Client: The target is ribosome-binding factor A from Chloroflexota. The site combines a strand edge, whose backbone offers hydrogen bonds, with a partly nonpolar helix and neighbouring loops. How does a small binder cover the greasy parts while satisfying the polar groups beside them?

Target sequence: MSRRTERVNDLIREELSDLLLREVNDPRLGGLISITKVEVTPDLYNARVFVSIMQPPAEQTDALRALNAAASFFHRELKSRIQMRRIPFLVFKLDTSIEEAAQVLARIDQALRDDQTSSAAAPPVAKQE

Starting minibinder, 63 residues: ESFLERLIEAAEKVLEEAEGKGGDAKAIFKDEEHGHYFVFINYKDKEERFKKALEILKKLAEQ

This is the structural model for those sequences.
């Protein structure tokens, strides 16, 4: 795994999550959404963005369509946020049944229990609008 | 106190805020140690989607 590709994947995941929080108002995007993985091609032209959507399957399909319909918007916003020569074009993929989302959450919970530190009590960042 | 319990608490606060204000509410929960980002989205007109997600989280926490 390339250090450059891994860094780009992390940046895209972070910035897309912030865009979902701040800029997206599509009503098909409700509930809990997690960007679980970003796979950028080595030439940085394209990225597969895997998302977990904790909704019934029919609603997951609608949410995925909304994300892909907004792909050009996300691409434009990433270009203004990430200082790179090329920002990949995005395709959103559903990473998920409910079972897969549960496995991700279970792994997070287990990792936090193993640490058993006071710093594990990070508060959520809330927007009141 | 588990991570799921904290995530559920955050989601419940978003729902309470939305009900109190009568408007939309969003929040992000970041686990920077493990690189996980969770976005909570409650739309006033589609509160059932948010409640379904919260129900799923609670069900997972009971396991």
């Amino acid at each position: 795994m390339s250090r450059r590709t891994e860094r780009v994947n992390d940046l895209i995941r972070e910035e897309l999550s912030d865009l979902l929080l701040r800029e997206v108002n599509d009503p098909r995007l409700g509930g809990l959404i997690s960007i679980t993985k970003v796979e950028v091609t080595p030439d940085l032209y394209n990225a597969r963005v895997f998302v977990s959507i904790m909704q019934p399957p029919a609603e997951q399909t609608d949410a995925l369509r909304a994300l892909n319909a907004a792909a050009s918007f996300f691409h434009r916003e990433l270009k203004s946020r990430i200082q790179m020569r090329r920002i990949p074009f995005l395709v959103f993929k559903l990473d998920t049944s409910i079972e897969e989302a549960a496995q991700v959450l279970a792994r997070i919970d287990q990792a936090l229990r193993d640490d058993q530190t006071s710093s594990a009590a990070a508060p959520p960042v809330a927007k009141q609008e | 106190e588990s991570f799921l319990e904290r995530l559920i608490e955050a989601a419940e606060k978003v729902l309470e805020e939305a009900e109190g204000k009568g408007g939309d509410a969003k929040a992000i929960f970041k686990d920077e140690e493990h690189g996980h980002y969770f976005v909570f989205i409650n739309y006033k007109d589609k509160e059932e989607r948010f409640k379904k997600a919260l129900e799923i989280l609670k069900k997972l926490a009971e396991q």

Consultant: All the structures and binding effects we discuss are computed, and none is measured. The binder starts with its second strand along the target's edge, V39 pairing backbones with target I33 and I41 with target G31. Binder Y37 and V39 lie against the target helix around S17, while binder Y43 covers the target loop around P27.

Client: What does D24E do?

Consultant: It ranks worse than the start, which remains the incumbent. Binder D24 sits in a loop with no steady target contact. The glutamate design has no reliable placement, and the contacts do not explain the loss.

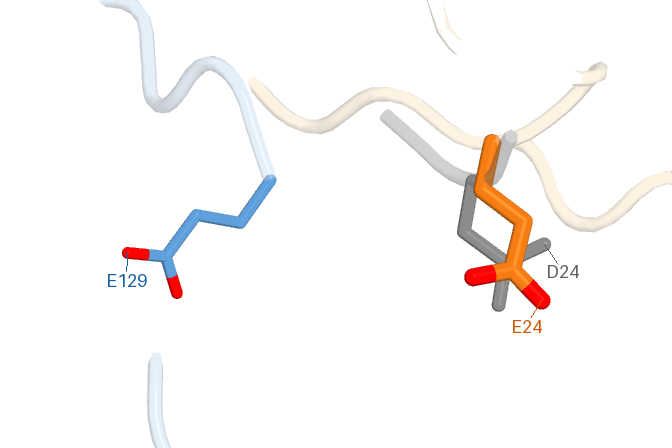
D24E is overlaid on the earlier pose near target E129, with the old side chain gray, the new one orange and the target blue. Each close-up shows one of several predicted models, with close polar atoms joined by dashes; only those that persist from model to model count as bonds in the text.

Client: What about I41Y with K46Y?

Consultant: Predicted binding is reduced. Binder I41 rests on target L29 and G30, and loop residue K46 on target P27. Tyrosine may be too bulky at 41, but the pose is uncertain and neither edit is isolated.

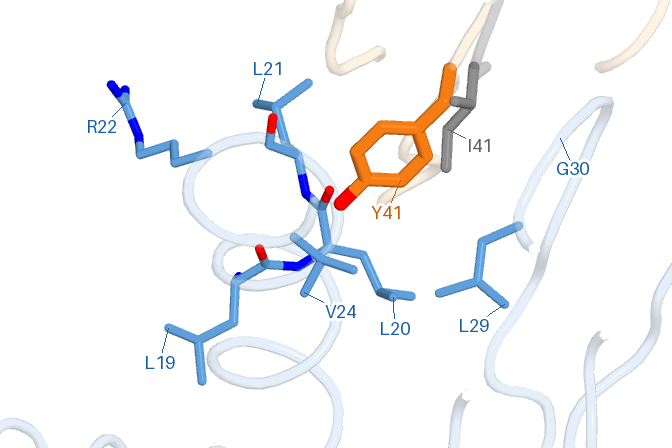
I41Y is overlaid on the earlier pose beside target L20, V24, L29 and G30.

Client: And V39Y together with I41Y?

Consultant: That scores below the incumbent. Binder V39 normally fits against target S17, L20 and L21, and both edited positions pair with the target backbone. No dependable pose emerges; perhaps the large rings hold the strands apart.

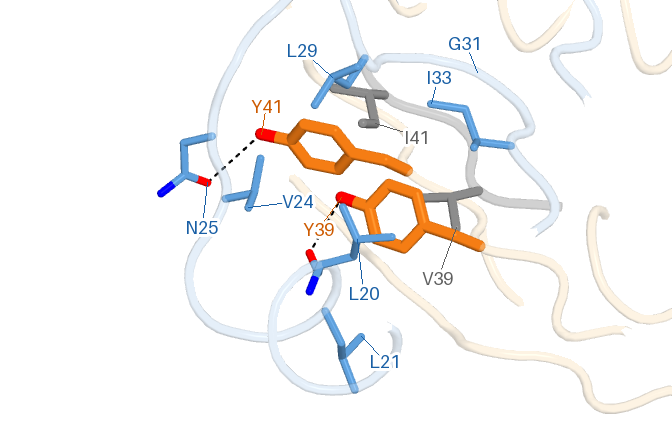
V39Y and I41Y appear with target L20, L21, L29, G31 and I33.

Client: How does E17N with Y43S fare?

Consultant: It is predicted to be deleterious. Binder E17, in the first helix, only grazes target K127, whereas Y43 covers target N25, D26, P27 and G30 and hydrogen bonds to the D26 backbone. Serine probably cannot span that surface, though this design's placement is unclear.

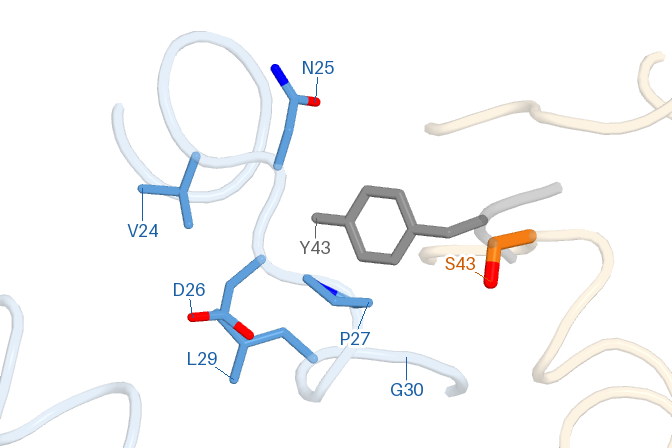
Y43S is shown by target N25, D26, P27 and G30.

Client: Suppose Y43S comes with K26Y and L60Y?

Consultant: The design ranks worse and has no trustworthy pose. Besides removing the ring at 43, it replaces a first-strand lysine that hydrogen bonds to target N25 and the V24 backbone, and a second-helix leucine touching target A102. Any of these could matter.

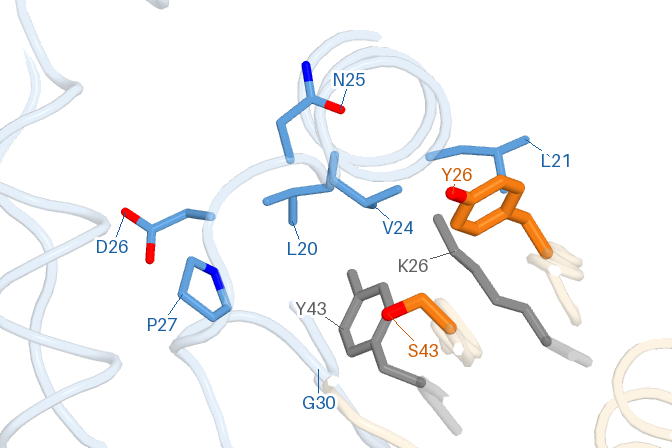
K26Y and Y43S are drawn with target L21, V24, N25 and P27.

Client: What happens with V39I and R49L?

Consultant: They score below the start. Isoleucine adds a carbon facing the target helix, while leucine removes a second-helix charge that brushes target P27, R28, Q55 and E59. Losing arginine near that glutamate may hurt, but there is no reliable pose to support the idea.

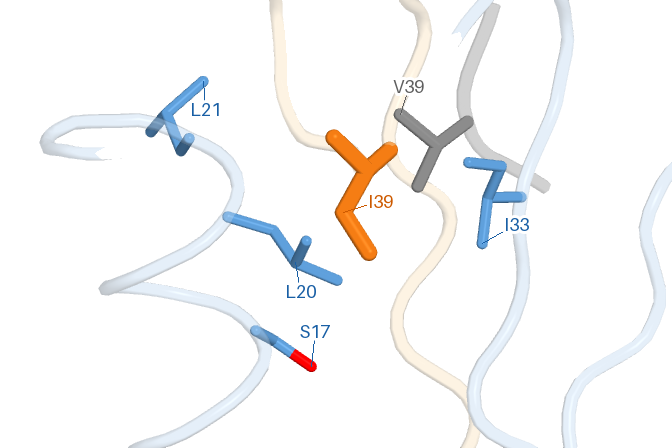
V39I appears among target S17, L20, L21 and I33.

Client: How about F29L, K52R and I56V?

Consultant: This design ranks far better and becomes the incumbent. In the second helix, binder K52 simply rests on target P56; R52 keeps that contact and adds a hydrogen bond to target Q55 and a salt bridge with E59. Binder V56 still touches target M54, while first-strand position 29 loses its contact with target P124.

The pose also shifts, bringing binder H36 onto target T36 and pairing the backbone of Y37 with target I35. Arginine's broad, charged tip plausibly suits an amide beside a carboxylate, but the gain belongs to the edits together.

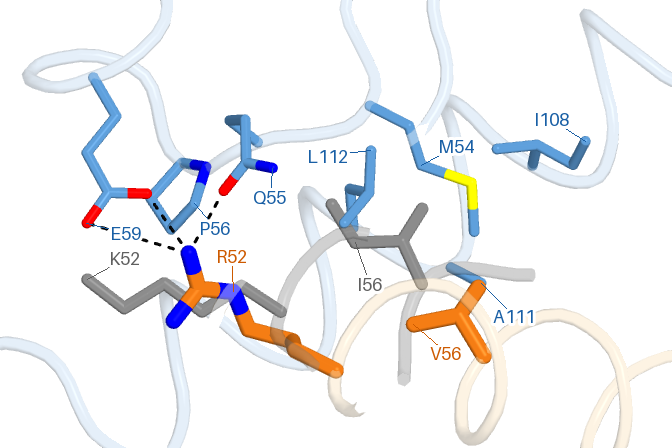
K52R and I56V are shown with target M54, Q55, P56 and E59.

Client: On that background, what do F38Y and V39I do?

Consultant: They are predicted to be about neutral and are not kept. Binder Y38 retains target L32 and S34 but loses L105. I39 keeps its backbone pairing and target S17 and L20, but loses L21. Binder R49 gains target E59. The strand contacts largely survive, which may explain the similar ranking.

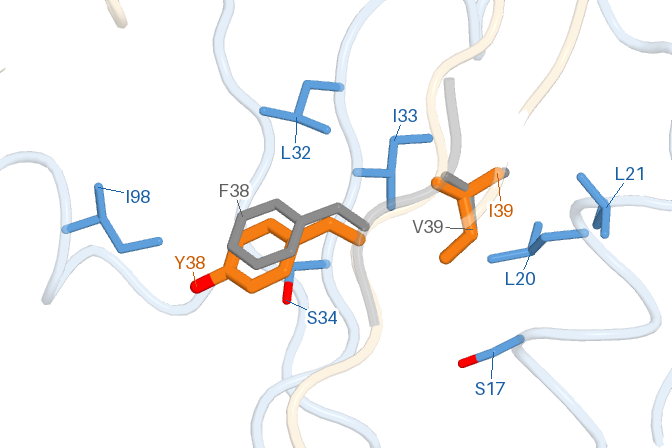
F38Y and V39I appear beside target S17, L20, L32, I33 and S34.

Client: And I41H with Y43V?

Consultant: Predicted binding is greatly reduced, and the binder has no settled position. A polar ring replaces the isoleucine against target L29, and a short side chain replaces the tyrosine over target P27. Both could weaken the hold on that loop.

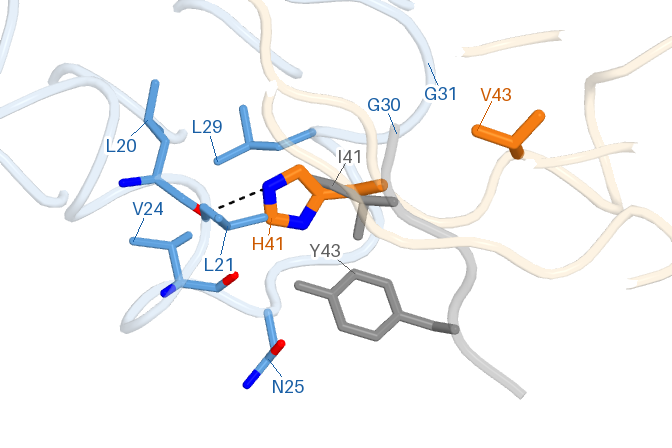
I41H and Y43V are drawn near target V24, N25, L29, G30 and G31.

Client: What does D24E do in the present incumbent?

Consultant: It ranks worse here too. Neither acid makes a lasting target contact from this loop, and although binder R49 picks up target E59, the contacts offer no reason for the drop.

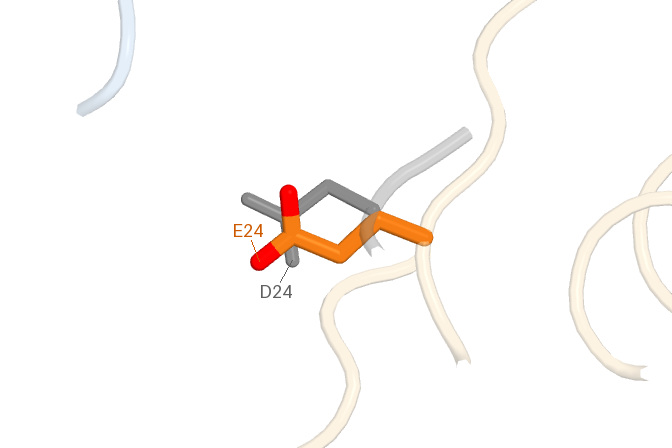
D24E is shown with no target residue close enough to draw.

Client: What about L4Q and L60M?

Consultant: Predicted binding is essentially unchanged, so the incumbent stays. Binder position 4, in the first helix, loses a glancing contact with target R107. Position 60 trades target R107 and I108 for A102, and binder R49 again meets target E59. The edited positions seem peripheral.

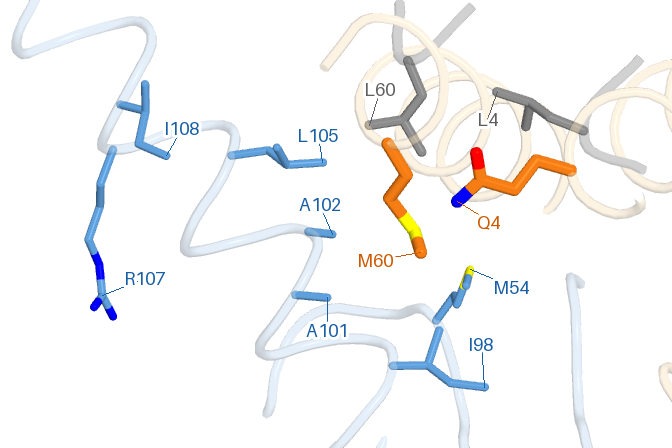
L4Q and L60M appear with target A102, L105, R107 and I108.

Client: How do H34Y and I41F compare?

Consultant: They score far below the incumbent, with no dependable pose. Binder loop residue H34 only skims target R13, so suspicion falls on 41. Phenylalanine is still nonpolar, suggesting that shape matters beside target L29 and G30, although H34Y may contribute.

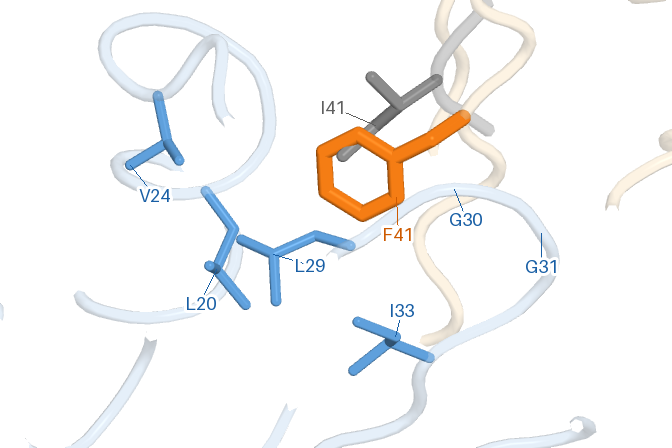
I41F is shown among target L20, V24, L29, G30 and I33.

Client: And K26Y with Y37Q?

Consultant: The pair is predicted to be strongly deleterious. Binder K26 hydrogen bonds to target N25 and the backbones of L20 and V24, which tyrosine is unlikely to reproduce. Glutamine at 37 removes a ring lying along target R13, E14 and S17. The new design cannot be placed reliably, and either loss could be responsible.

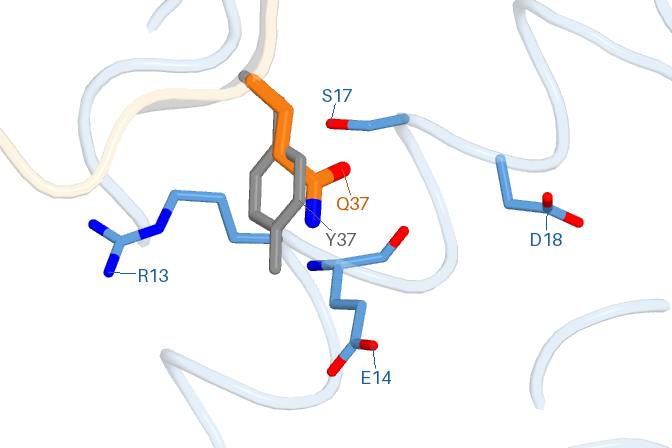
Y37Q is overlaid on the earlier pose beside target R13, E14, S17 and D18.

Client: What does F50L do alone?

Consultant: It ranks better and is carried forward. Both side chains touch target G31 from the second helix, but with leucine the pose shifts and binder R49 settles against target R28 and G30. The smaller residue may let the helix sit more comfortably against that loop.

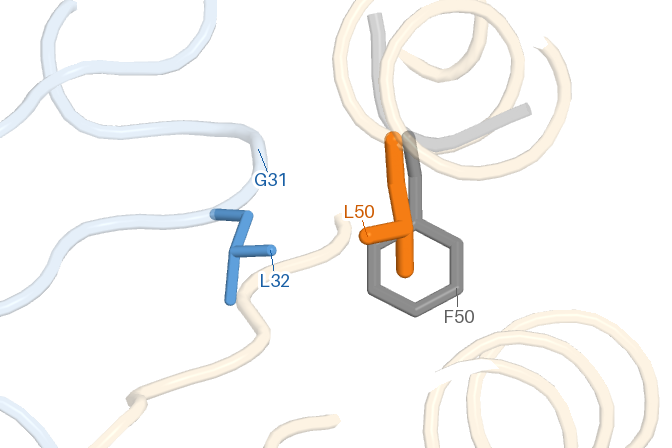
F50L appears next to target G31 and L32.

Client: What if V39I is paired with I28V?

Consultant: Predicted binding is improved, giving a new incumbent. Binder I39 keeps its backbone pairing and target S17 and L20, and now reaches I35. On the first strand, V28 retains target L21 but releases S17. As the pose shifts, binder Y37 loses a hydrogen bond to target S34, Y43 loses one to target V24, and R49 leaves target R28.

Trimming 28 may make room for a larger 39. That would fit the lack of gain from V39I in the designs retaining I28, though their other edits cloud the comparison.

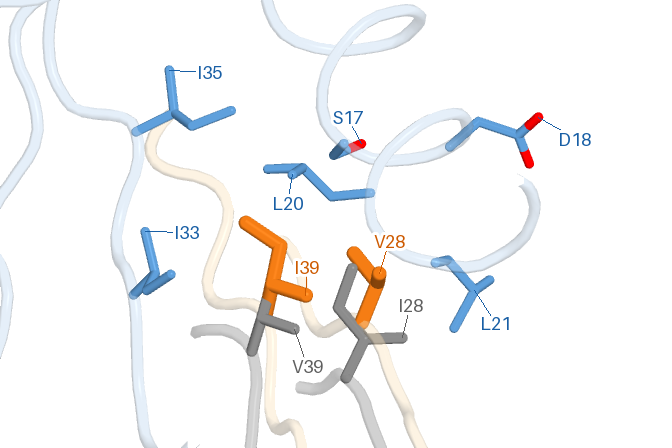
I28V and V39I are drawn with target S17, L20, L21 and I35.

Client: How about I39K and I41T?

Consultant: That design ranks far worse and lacks a credible pose. Lysine brings a charge to the position facing target L20 and I35, and threonine brings a hydroxyl toward target L29. Burying such groups without polar partners is probably costly.

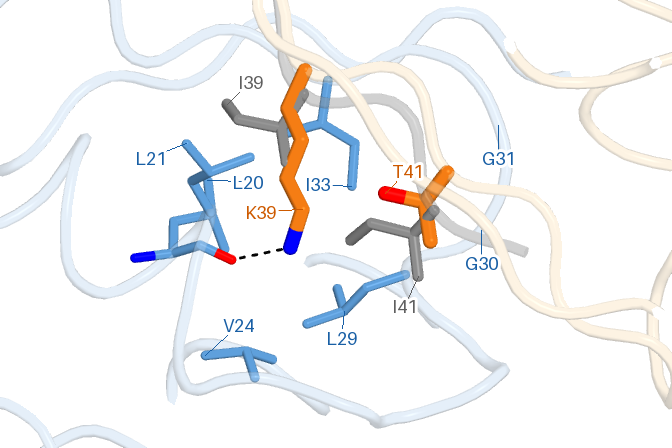
I39K and I41T appear with target L20, L21, L29, G30 and I33.

Client: What follows from F38H and Y43R?

Consultant: They score above the incumbent, and both are kept. On the second strand, H38 gives up target L32 but adds a hydrogen bond to S34. Binder R43 stays on target P27 and hydrogen bonds to N25, giving up tyrosine's contacts with D26 and G30. These spots appear to accept polar side chains that find partners, though neither edit can be credited alone.

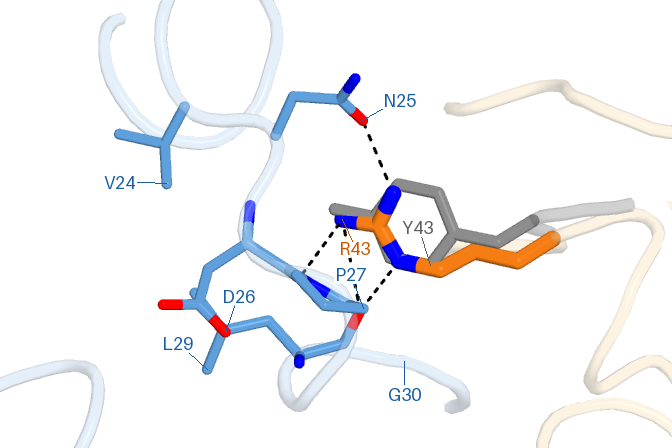
Y43R is shown against target N25, D26, P27 and G30.

Client: And R43K, L50F and L57F?

Consultant: Predicted binding is sharply reduced. Binder K43 loses the hydrogen bond to target N25 and merely grazes the loop. F50 still touches target G31 but reverses a favorable edit. In the second helix, F57 leaves target L32 and M54 for V104 and I108.

In the shifted pose, binder L7 and H38 gain target L32, but R49 loses target G30 and its hydrogen bonds to P27 and Q55. A looser fit against the loops is a plausible cause.

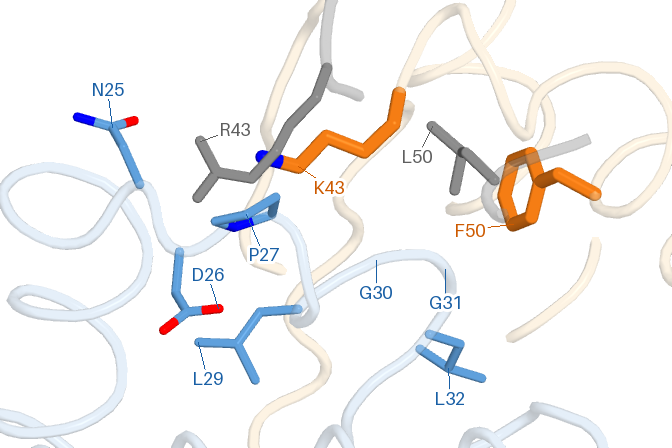
R43K and L50F are drawn with target N25, P27, G30, G31 and L32.

Client: Which design is best overall?

Consultant: The one carrying I28V, F29L, F38H, V39I, Y43R, F50L, K52R and I56V. It ranks far better than the start, and its interface is confidently predicted.

Its sequence: ESFLERLIEAAEKVLEEAEGKGGDAKAVLKDEEHGHYHIFINRKDKEERLKRALEVLKKLAEQ

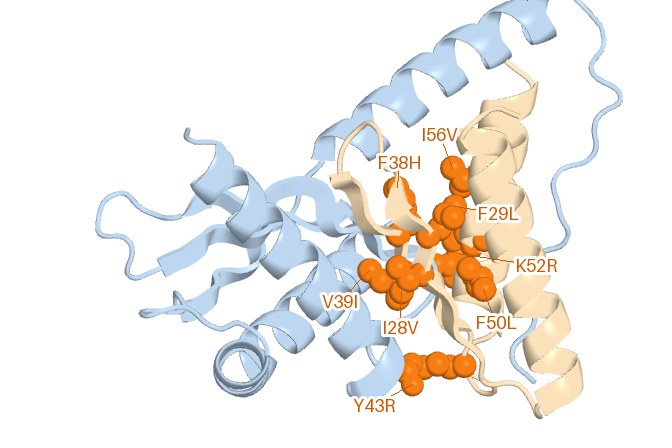
The whole complex shows the target in pale blue and the binder in pale orange, with side chains that differ from the start as orange spheres.

Client: So what does this target want from a binder?

Consultant: The predictions favor a strand whose positions 37, 39 and 41 pair backbones with target I35, I33 and G31. The preferred side chains are tyrosine at 37 and branched, nonpolar isoleucines at 39 and 41, with a smaller valine alongside at 28. Compact nonpolar residues suit the second helix: leucine at 50 against target G31, and V56 and L57 against target M54.

Around that core, they favor polar side chains with partners: binder K26 for the target backbone at L20 and V24, H38 for target S34, R43 for target N25, and R49 and R52 for target Q55 and E59.

They argue against rings or polar groups at binder 39 and 41, short side chains at 43, tyrosine at 26, phenylalanine at 50 and glutamate at 24. Only the preferences at 24 and 50 rest on single edits; the others are inferred from combinations and modelled contacts.